The target was an ArsR family transcriptional regulator: MKLLDVAAILKVLGDPTRLKIIKILSDNKERCACELLATFDITQPTLSHHMKILNNFKLVKTKKAGVWNYYTLNRKTMEELKNYMDDLFNTGA

The starting binder was a nanobody: QLQLVESGGGLVQAGGSMRLSCAASRNIVMYIVGWHRQAPGKQRELVAKIVVLGTDYADSVKGRFTISRDNTKNTVYLQMNSLKVEDTAVYYCAAEEVETEETYWGQGTQVTVSS

Predicted starting complex, target first:
Amino acid sequence: MKLLDVAAILKVLGDPTRLKIIKILSDNKERCACELLATFDITQPTLSHHMKILNNFKLVKTKKAGVWNYYTLNRKTMEELKNYMDDLFNTGA
Amino acid sequence: QLQLVESGGGLVQAGGSMRLSCAASRNIVMYIVGWHRQAPGKQRELVAKIVVLGTDYADSVKGRFTISRDNTKNTVYLQMNSLKVEDTAVYYCAAEEVETEETYWGQGTQVTVSS
Repeated sequence: MKLLDVAAILKVLGDPTRLKIIKILSDNKERCACELLATFDITQPTLSHHMKILNNFKLVKTKKAGVWNYYTLNRKTMEELKNYMDDLFNTGA
Repeated sequence: QLQLVESGGGLVQAGGSMRLSCAASRNIVMYIVGWHRQAPGKQRELVAKIVVLGTDYADSVKGRFTISRDNTKNTVYLQMNSLKVEDTAVYYCAAEEVETEETYWGQGTQVTVSS
């Protein structure tokens, strides 16, 4: 994971709604779009926008089952981000 | 506004290779950048896209095409290997700004694959 990749991911996570979505998914439970809509009191187009961004930046995984989308955290990306931030903050500490 | 200029198209024999370039007028890190193609009589289709850690490919080009970027030149590349006659099309670079979803298009570059 390169510095510019991390910068882009941090910009994406800087949105309060997207950060809250990541927080909800951090328990590793698969969540349907319906659960996220109910939690945030937002419209389906607004949720779809956020999930498209999170999916394109490989922060979440998306699975369609029937008429619903289901989301999980992309743990590989999160671990890579964590390792980069650990190195960044622990230098000289 | 963001300007995109494609280059590298032309004529190539089937089985050959070609690299397309898409030069952007400014930094493209917060854009979803992709290559689309339109063959005669067909609708424009996404071929490959790249953002940060993510690349995605159309099934018809997986294993043969590689999308990459050079952030120092604000340029996205499409390396096309094992070209087939069916790959003949006009190839367009497109960049979608991630927050606004506004999309900017280049003028296109012709790729012709002869048997």

Residues are numbered sequentially along each chain, not by an antibody scheme. All structures and rankings reflect computed interfaces, and none has experimental support.

The site was mostly helical. The nanobody's CDR1 lay against target Ala8, Lys11 and Phe57, while CDR2 reached target Met1, Asp5, Ile9, Asn56 and Phe57. In CDR3, Val98 also rested on that phenylalanine, Glu96 and Glu101 formed salt bridges with target Lys52, and Glu99 paired with target Arg18. From the framework, Arg69 paired with target Asp5, and Asn71 touched target Leu4.

The first design, E96W in CDR3, ranked lower than the start. Glu96 had paired with target Lys52, whereas the tryptophan variant could not be placed reliably on the target. Trading a complementary charge for a bulky neutral ring was a plausible cause.

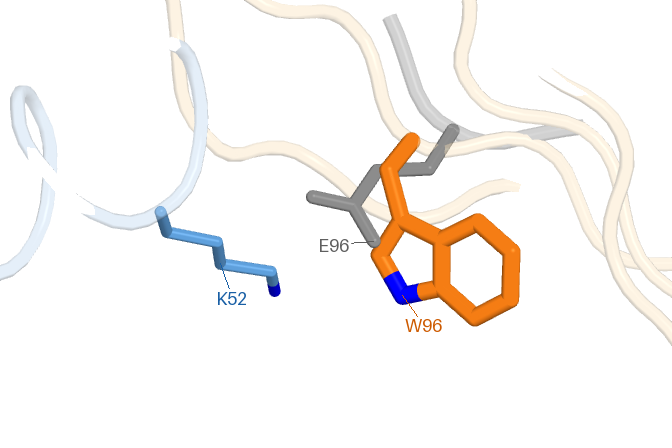
E96W beside target Lys52, with the old side chain gray, the new one orange and the target's residues blue. Only one of the repeated predictions is pictured each time, with dashes for its possible hydrogen bonds; some don't hold up in repeat predictions, and the text doesn't count them.

Next door, E97D also ranked lower. Glu97 had made no consistent contact with the target, yet shortening it by one carbon left the binding arrangement uncertain. The contacts did not explain this, although an effect on the shape of CDR3 was possible.

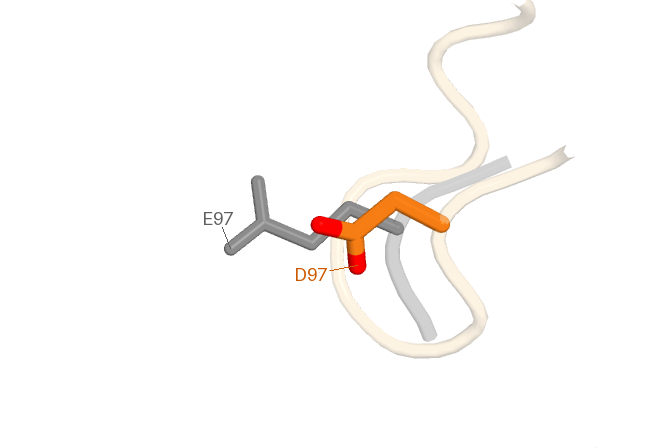
E97D, with no target residue near enough to draw.

T55I, in CDR2, ranked higher and became the running best. Threonine and isoleucine both only grazed target Lys58, and binder Leu53 lost its packing against target Asp5, so the contacts offered no clear reason for the gain.

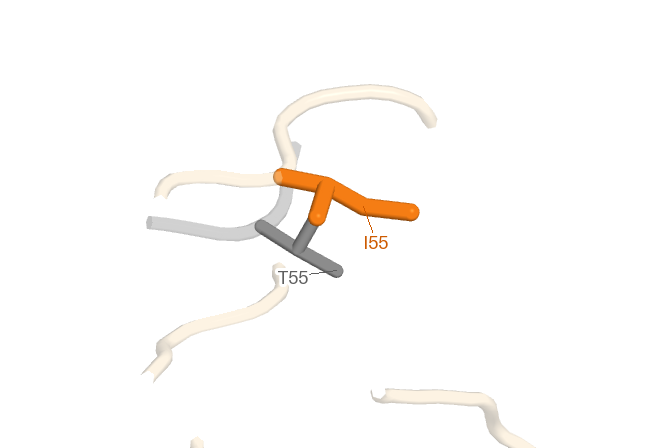
T55I, shown without target residues because none lay close enough.

On that background, the CDR2 change L53I ranked higher and was kept. Leucine had merely brushed target Met1, Asp5, Lys58 and Glu80, while isoleucine packed against Asp5, Lys58 and Thr77. Branching nearer the backbone may have suited this surface. Elsewhere, binder Val52 took over from Val29 against target Ala8, and binder Glu99 gained a backbone hydrogen bond to target His49.

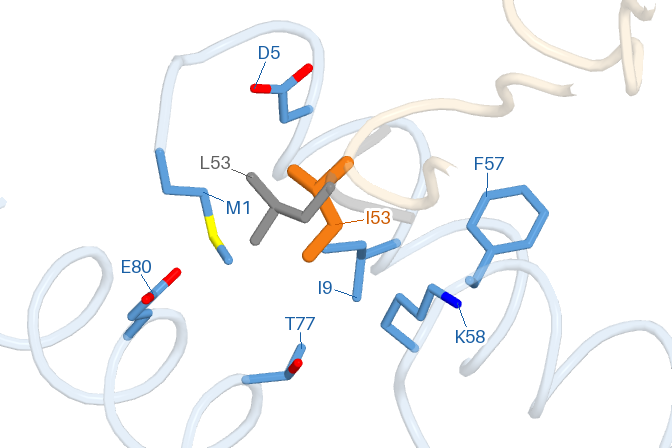
L53I among target Met1, Asp5, Ile9, Phe57, Lys58, Thr77 and Glu80.

With G54S, the design ranked lower than the running best. This CDR2 glycine had scarcely met the target, whereas serine hydrogen-bonded to the backbone of target Asn56 and leaned on Lys58. However, the binder's recently gained contacts with target Ala8 and His49 disappeared, suggesting that accommodating a side chain here disturbed the wider fit.

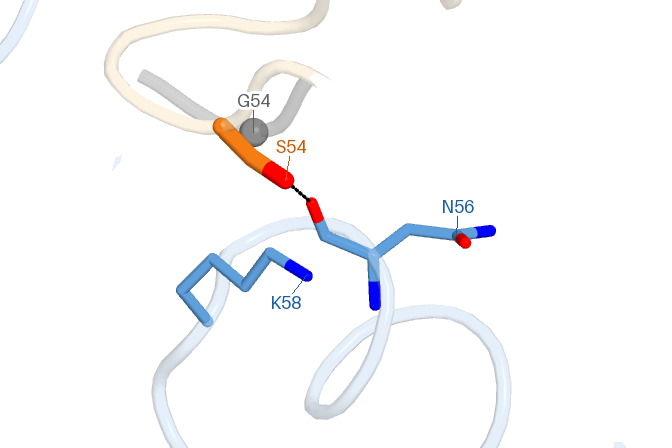
G54S beside target Asn56 and Lys58.

V29L in CDR1 ranked higher, joining T55I and L53I in the running best. Valine had by now been only skimming target Ala8, and leucine settled against it. The extra carbon probably gave enough reach to cover the alanine's nonpolar methyl group.

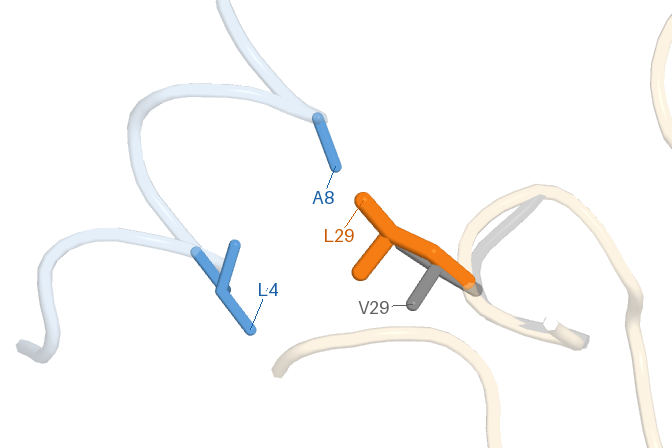
V29L near target Leu4 and Ala8.

Shortening a CDR3 acid with E96D ranked lower. Aspartate kept the charge but lost the salt bridge to target Lys52 and found no other lasting partner, though binder Ile53 picked up contact with target Thr77. The bridge appeared to need glutamate's length.

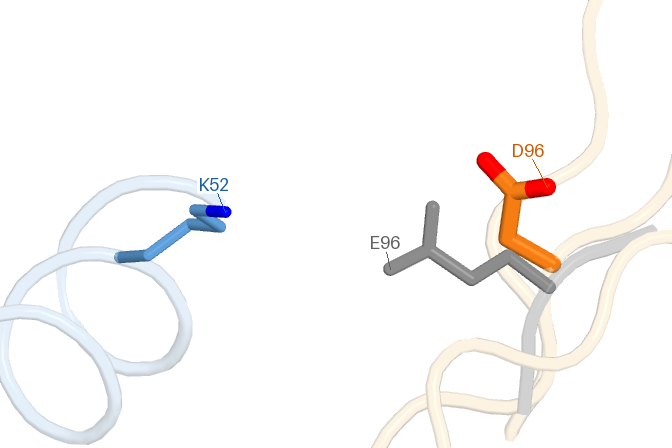
E96D beside target Lys52.

L29T placed the design lower. Where leucine had packed against target Ala8, the shorter, more polar threonine hardly reached it. This echoed the similarly sized valine and supported the idea that reach mattered at this CDR1 position.

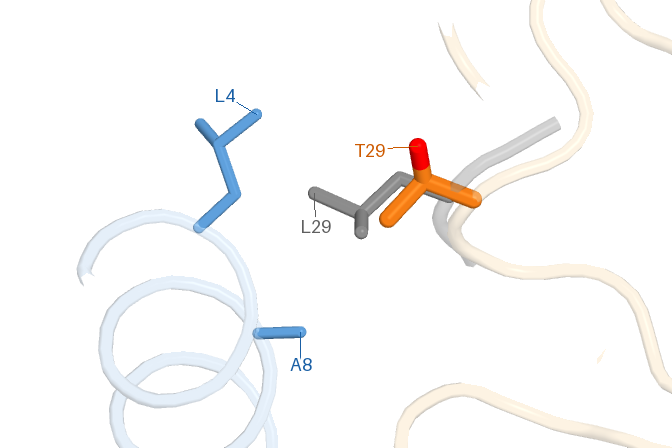
L29T with target Leu4 and Ala8.

The conservative CDR2 change K49R ranked lower. Both lysine and arginine were positively charged and hydrogen-bonded to target Asn56, so the contacts left the difference unexplained.

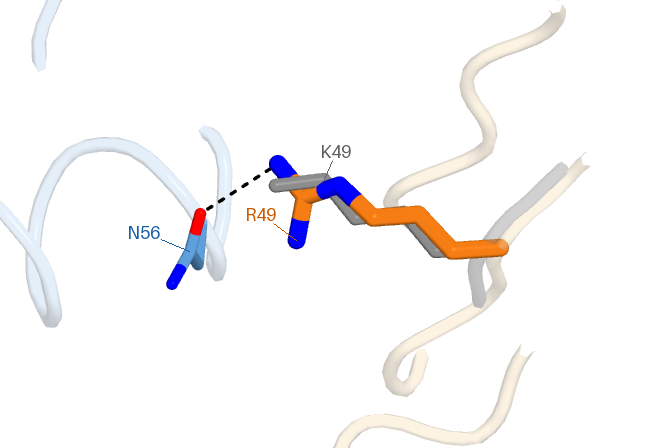
K49R next to target Asn56.

V52R, also in CDR2, ranked lower. Valine had rested against target Asp5, Ala8 and Phe57. Arginine kept Ala8, reached Leu4 and formed a salt bridge with Asp5, but left Phe57, which binder Ile53 now touched. The new charge pair apparently did not repay the cost of fitting a long side chain into a compact spot.

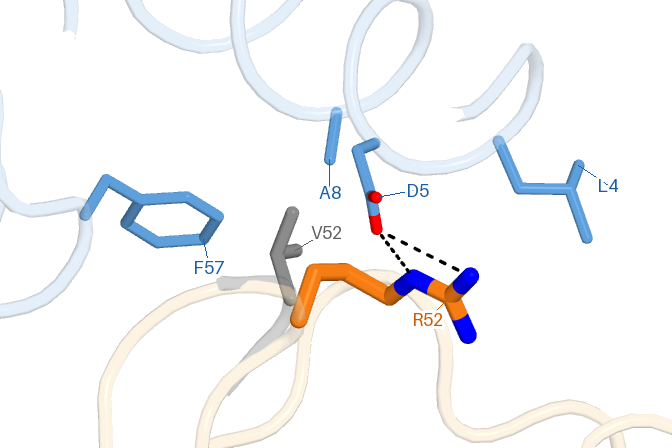
V52R among target Leu4, Asp5, Ala8 and Phe57.

The design carrying M30D in CDR1 ranked far lower. Methionine had lain across target Ala8, Lys11 and Phe57, and aspartate exchanged all that packing for a salt bridge with Lys11. A charged group is costly to remove from water, and this patch probably needed nonpolar cover more than a charge partner.

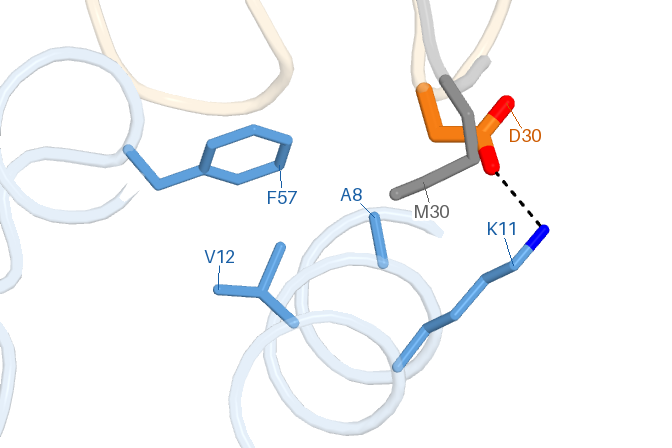
M30D with target Ala8, Lys11, Val12 and Phe57.

Adding one carbon through V52I ranked lower. Isoleucine retained valine's contacts with target Asp5, Ala8 and Phe57 and added Leu4, while binder Ile53 again met target Phe57. Together with the arginine result, this suggested that extra bulk at position 52 was unwelcome even when nonpolar.

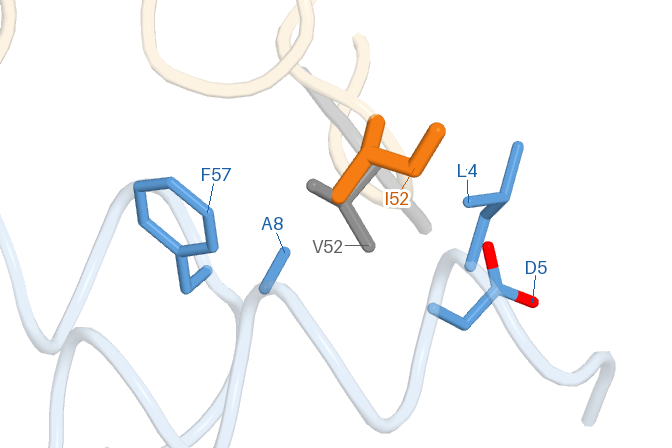
V52I beside target Leu4, Asp5, Ala8 and Phe57.

L29P ranked lower than the running best. Leucine's packing against target Ala8 vanished, and proline made no stable contact in its place. Its ring likely lacked the reach, and may also have constrained the CDR1 backbone.

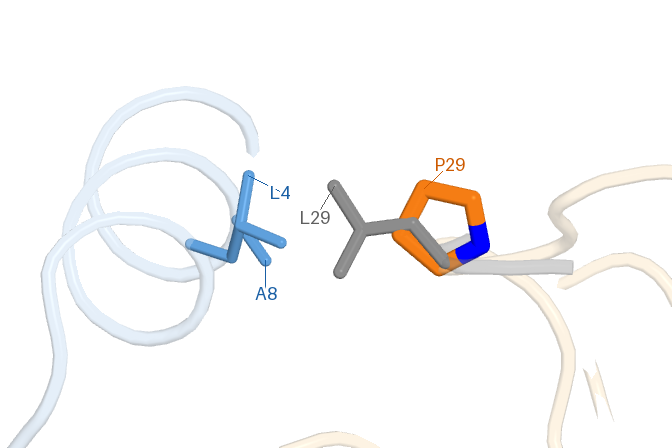
L29P near target Leu4 and Ala8.

An aromatic change in CDR2, I53W, ranked lower. Isoleucine had packed against target Asp5 and Lys58, and tryptophan extended this to Met1, Thr77 and Glu80. The broader footprint did not account for the drop, though the large ring may have fitted with some strain.

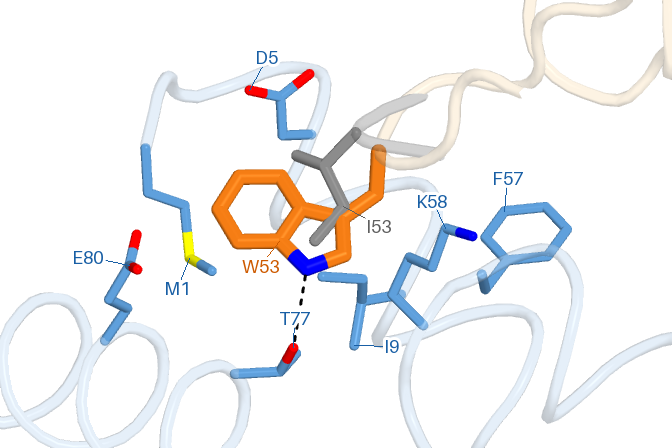
I53W amid target Met1, Asp5, Ile9, Phe57, Lys58, Thr77 and Glu80.

The combination L29F/K49A/I55L ranked lower. Phe29 spread beyond target Ala8 to Leu4, Ala7 and Lys11, Ala49 gave up the hydrogen bond to target Asn56, and Leu55 grazed target Lys58 as isoleucine had. The missing hydrogen bond might have outweighed the added packing, but the three effects could not be separated.

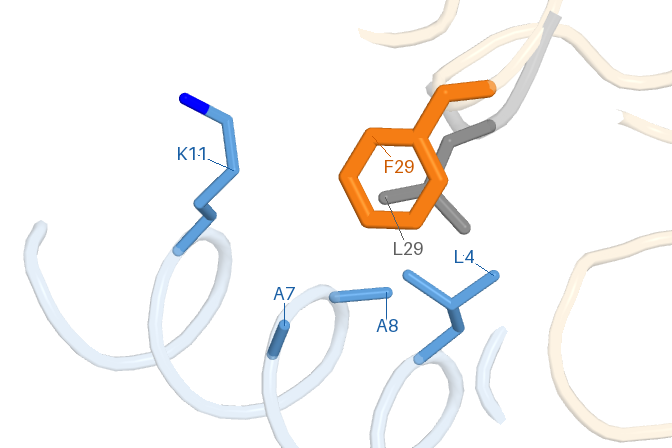
L29F with target Leu4, Ala7, Ala8 and Lys11.

In CDR3, V98M ranked lower. Both side chains sat against the target's Ile53 and Phe57, so no lost partner explained the result. Methionine is more flexible than valine and may have cost more to hold in place for the same contacts.

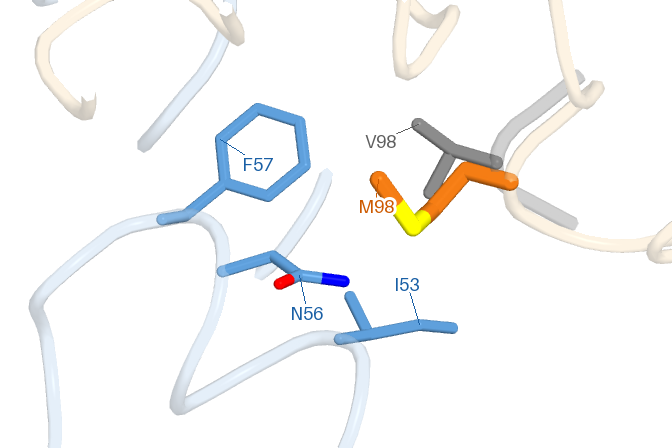
V98M beside target Ile53, Asn56 and Phe57.

Reversing a CDR3 charge with E99K sent the design far lower. The salt bridge to target Arg18 was lost, and lysine only brushed target His49. Repulsion from the arginine could have added to the penalty.

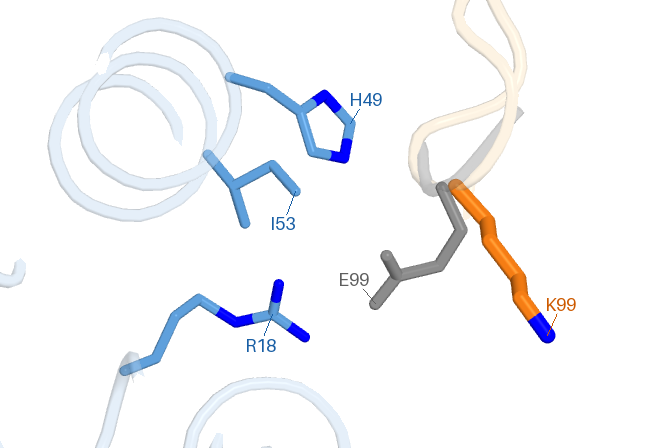
E99K near target Arg18, His49 and Ile53.

The neutral counterpart, E99Q, ranked far lower too. Glutamine is close to glutamate in size, but replaced the salt bridge with only glancing contacts to target Arg18, His49 and Ile53. Losing the negative charge thus seemed enough to cause a large drop, even without repulsion.

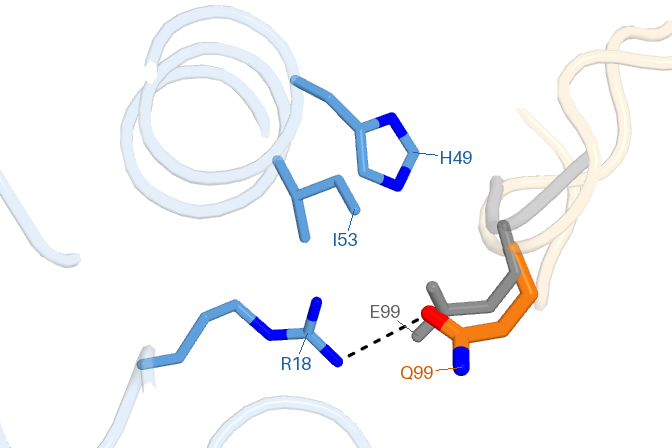
E99Q with target Arg18, His49 and Ile53.

M30L/I32V/V52A ranked far higher and became the running best. In CDR1, Leu30 kept methionine's packing against target Ala8 and Lys11 but not Phe57, while Val32, like the isoleucine before it, only skimmed target Asn56. In CDR2, Ala52 held on to target Asp5 and Phe57 but released Ala8, and binder Ile53 gained target Met1 and Thr77. More compact side chains may have let the loops settle better, consistent with the larger residues tried at position 52, but no single change could be credited.

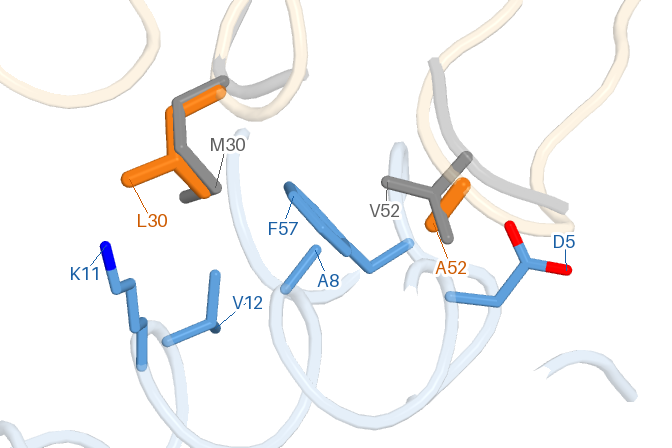
M30L and V52A among target Asp5, Ala8, Lys11, Val12 and Phe57.

The best design overall carried V29L/M30L/I32V/V52A/L53I/T55I. It ranked far higher than the start, and its confidently predicted interface also included a salt bridge from binder Asp56 to target Lys58.

Its sequence was: QLQLVESGGGLVQAGGSMRLSCAASRNILLYVVGWHRQAPGKQRELVAKIVAIGIDYADSVKGRFTISRDNTKNTVYLQMNSLKVEDTAVYYCAAEEVETEETYWGQGTQVTVSS

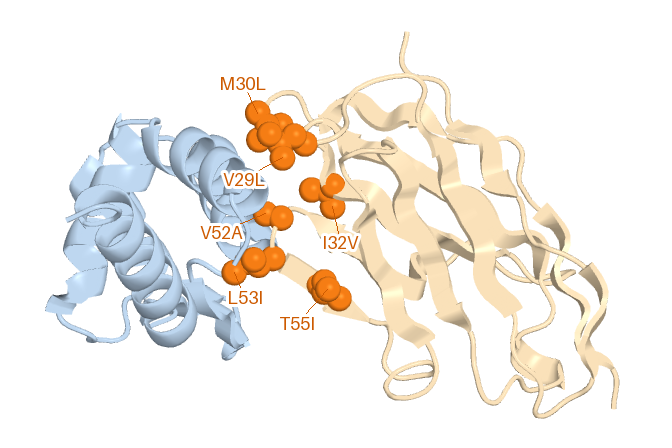
The whole final complex, with the target pale blue, the binder pale orange and side chains that differ from the start as orange spheres.

For this target, the predictions favored a binder that combined closely fitted nonpolar side chains with well-placed charges. On the charged side, they favored Glu99 facing target Arg18 and a full-length glutamate at position 96 facing target Lys52. The salt bridges from binder Glu101, Arg69 and Asp56 were present but never probed. Lysine was preferred to arginine at position 49, opposite target Asn56.

For packing, the predictions favored Leu29 reaching target Ala8, a nonpolar residue such as leucine at position 30, isoleucine at 53, and valine at 98 against target Ile53 and Phe57. They also favored a small residue at binder position 52, along with Gly54, Ile55 and Glu97, which made little direct contact. The changes to avoid were neutralizing, reversing or shortening the tested CDR3 glutamates, putting an acid at position 30, shortening Leu29, and adding bulk at positions 52 to 54, where extra contacts repeatedly came with a lower rank.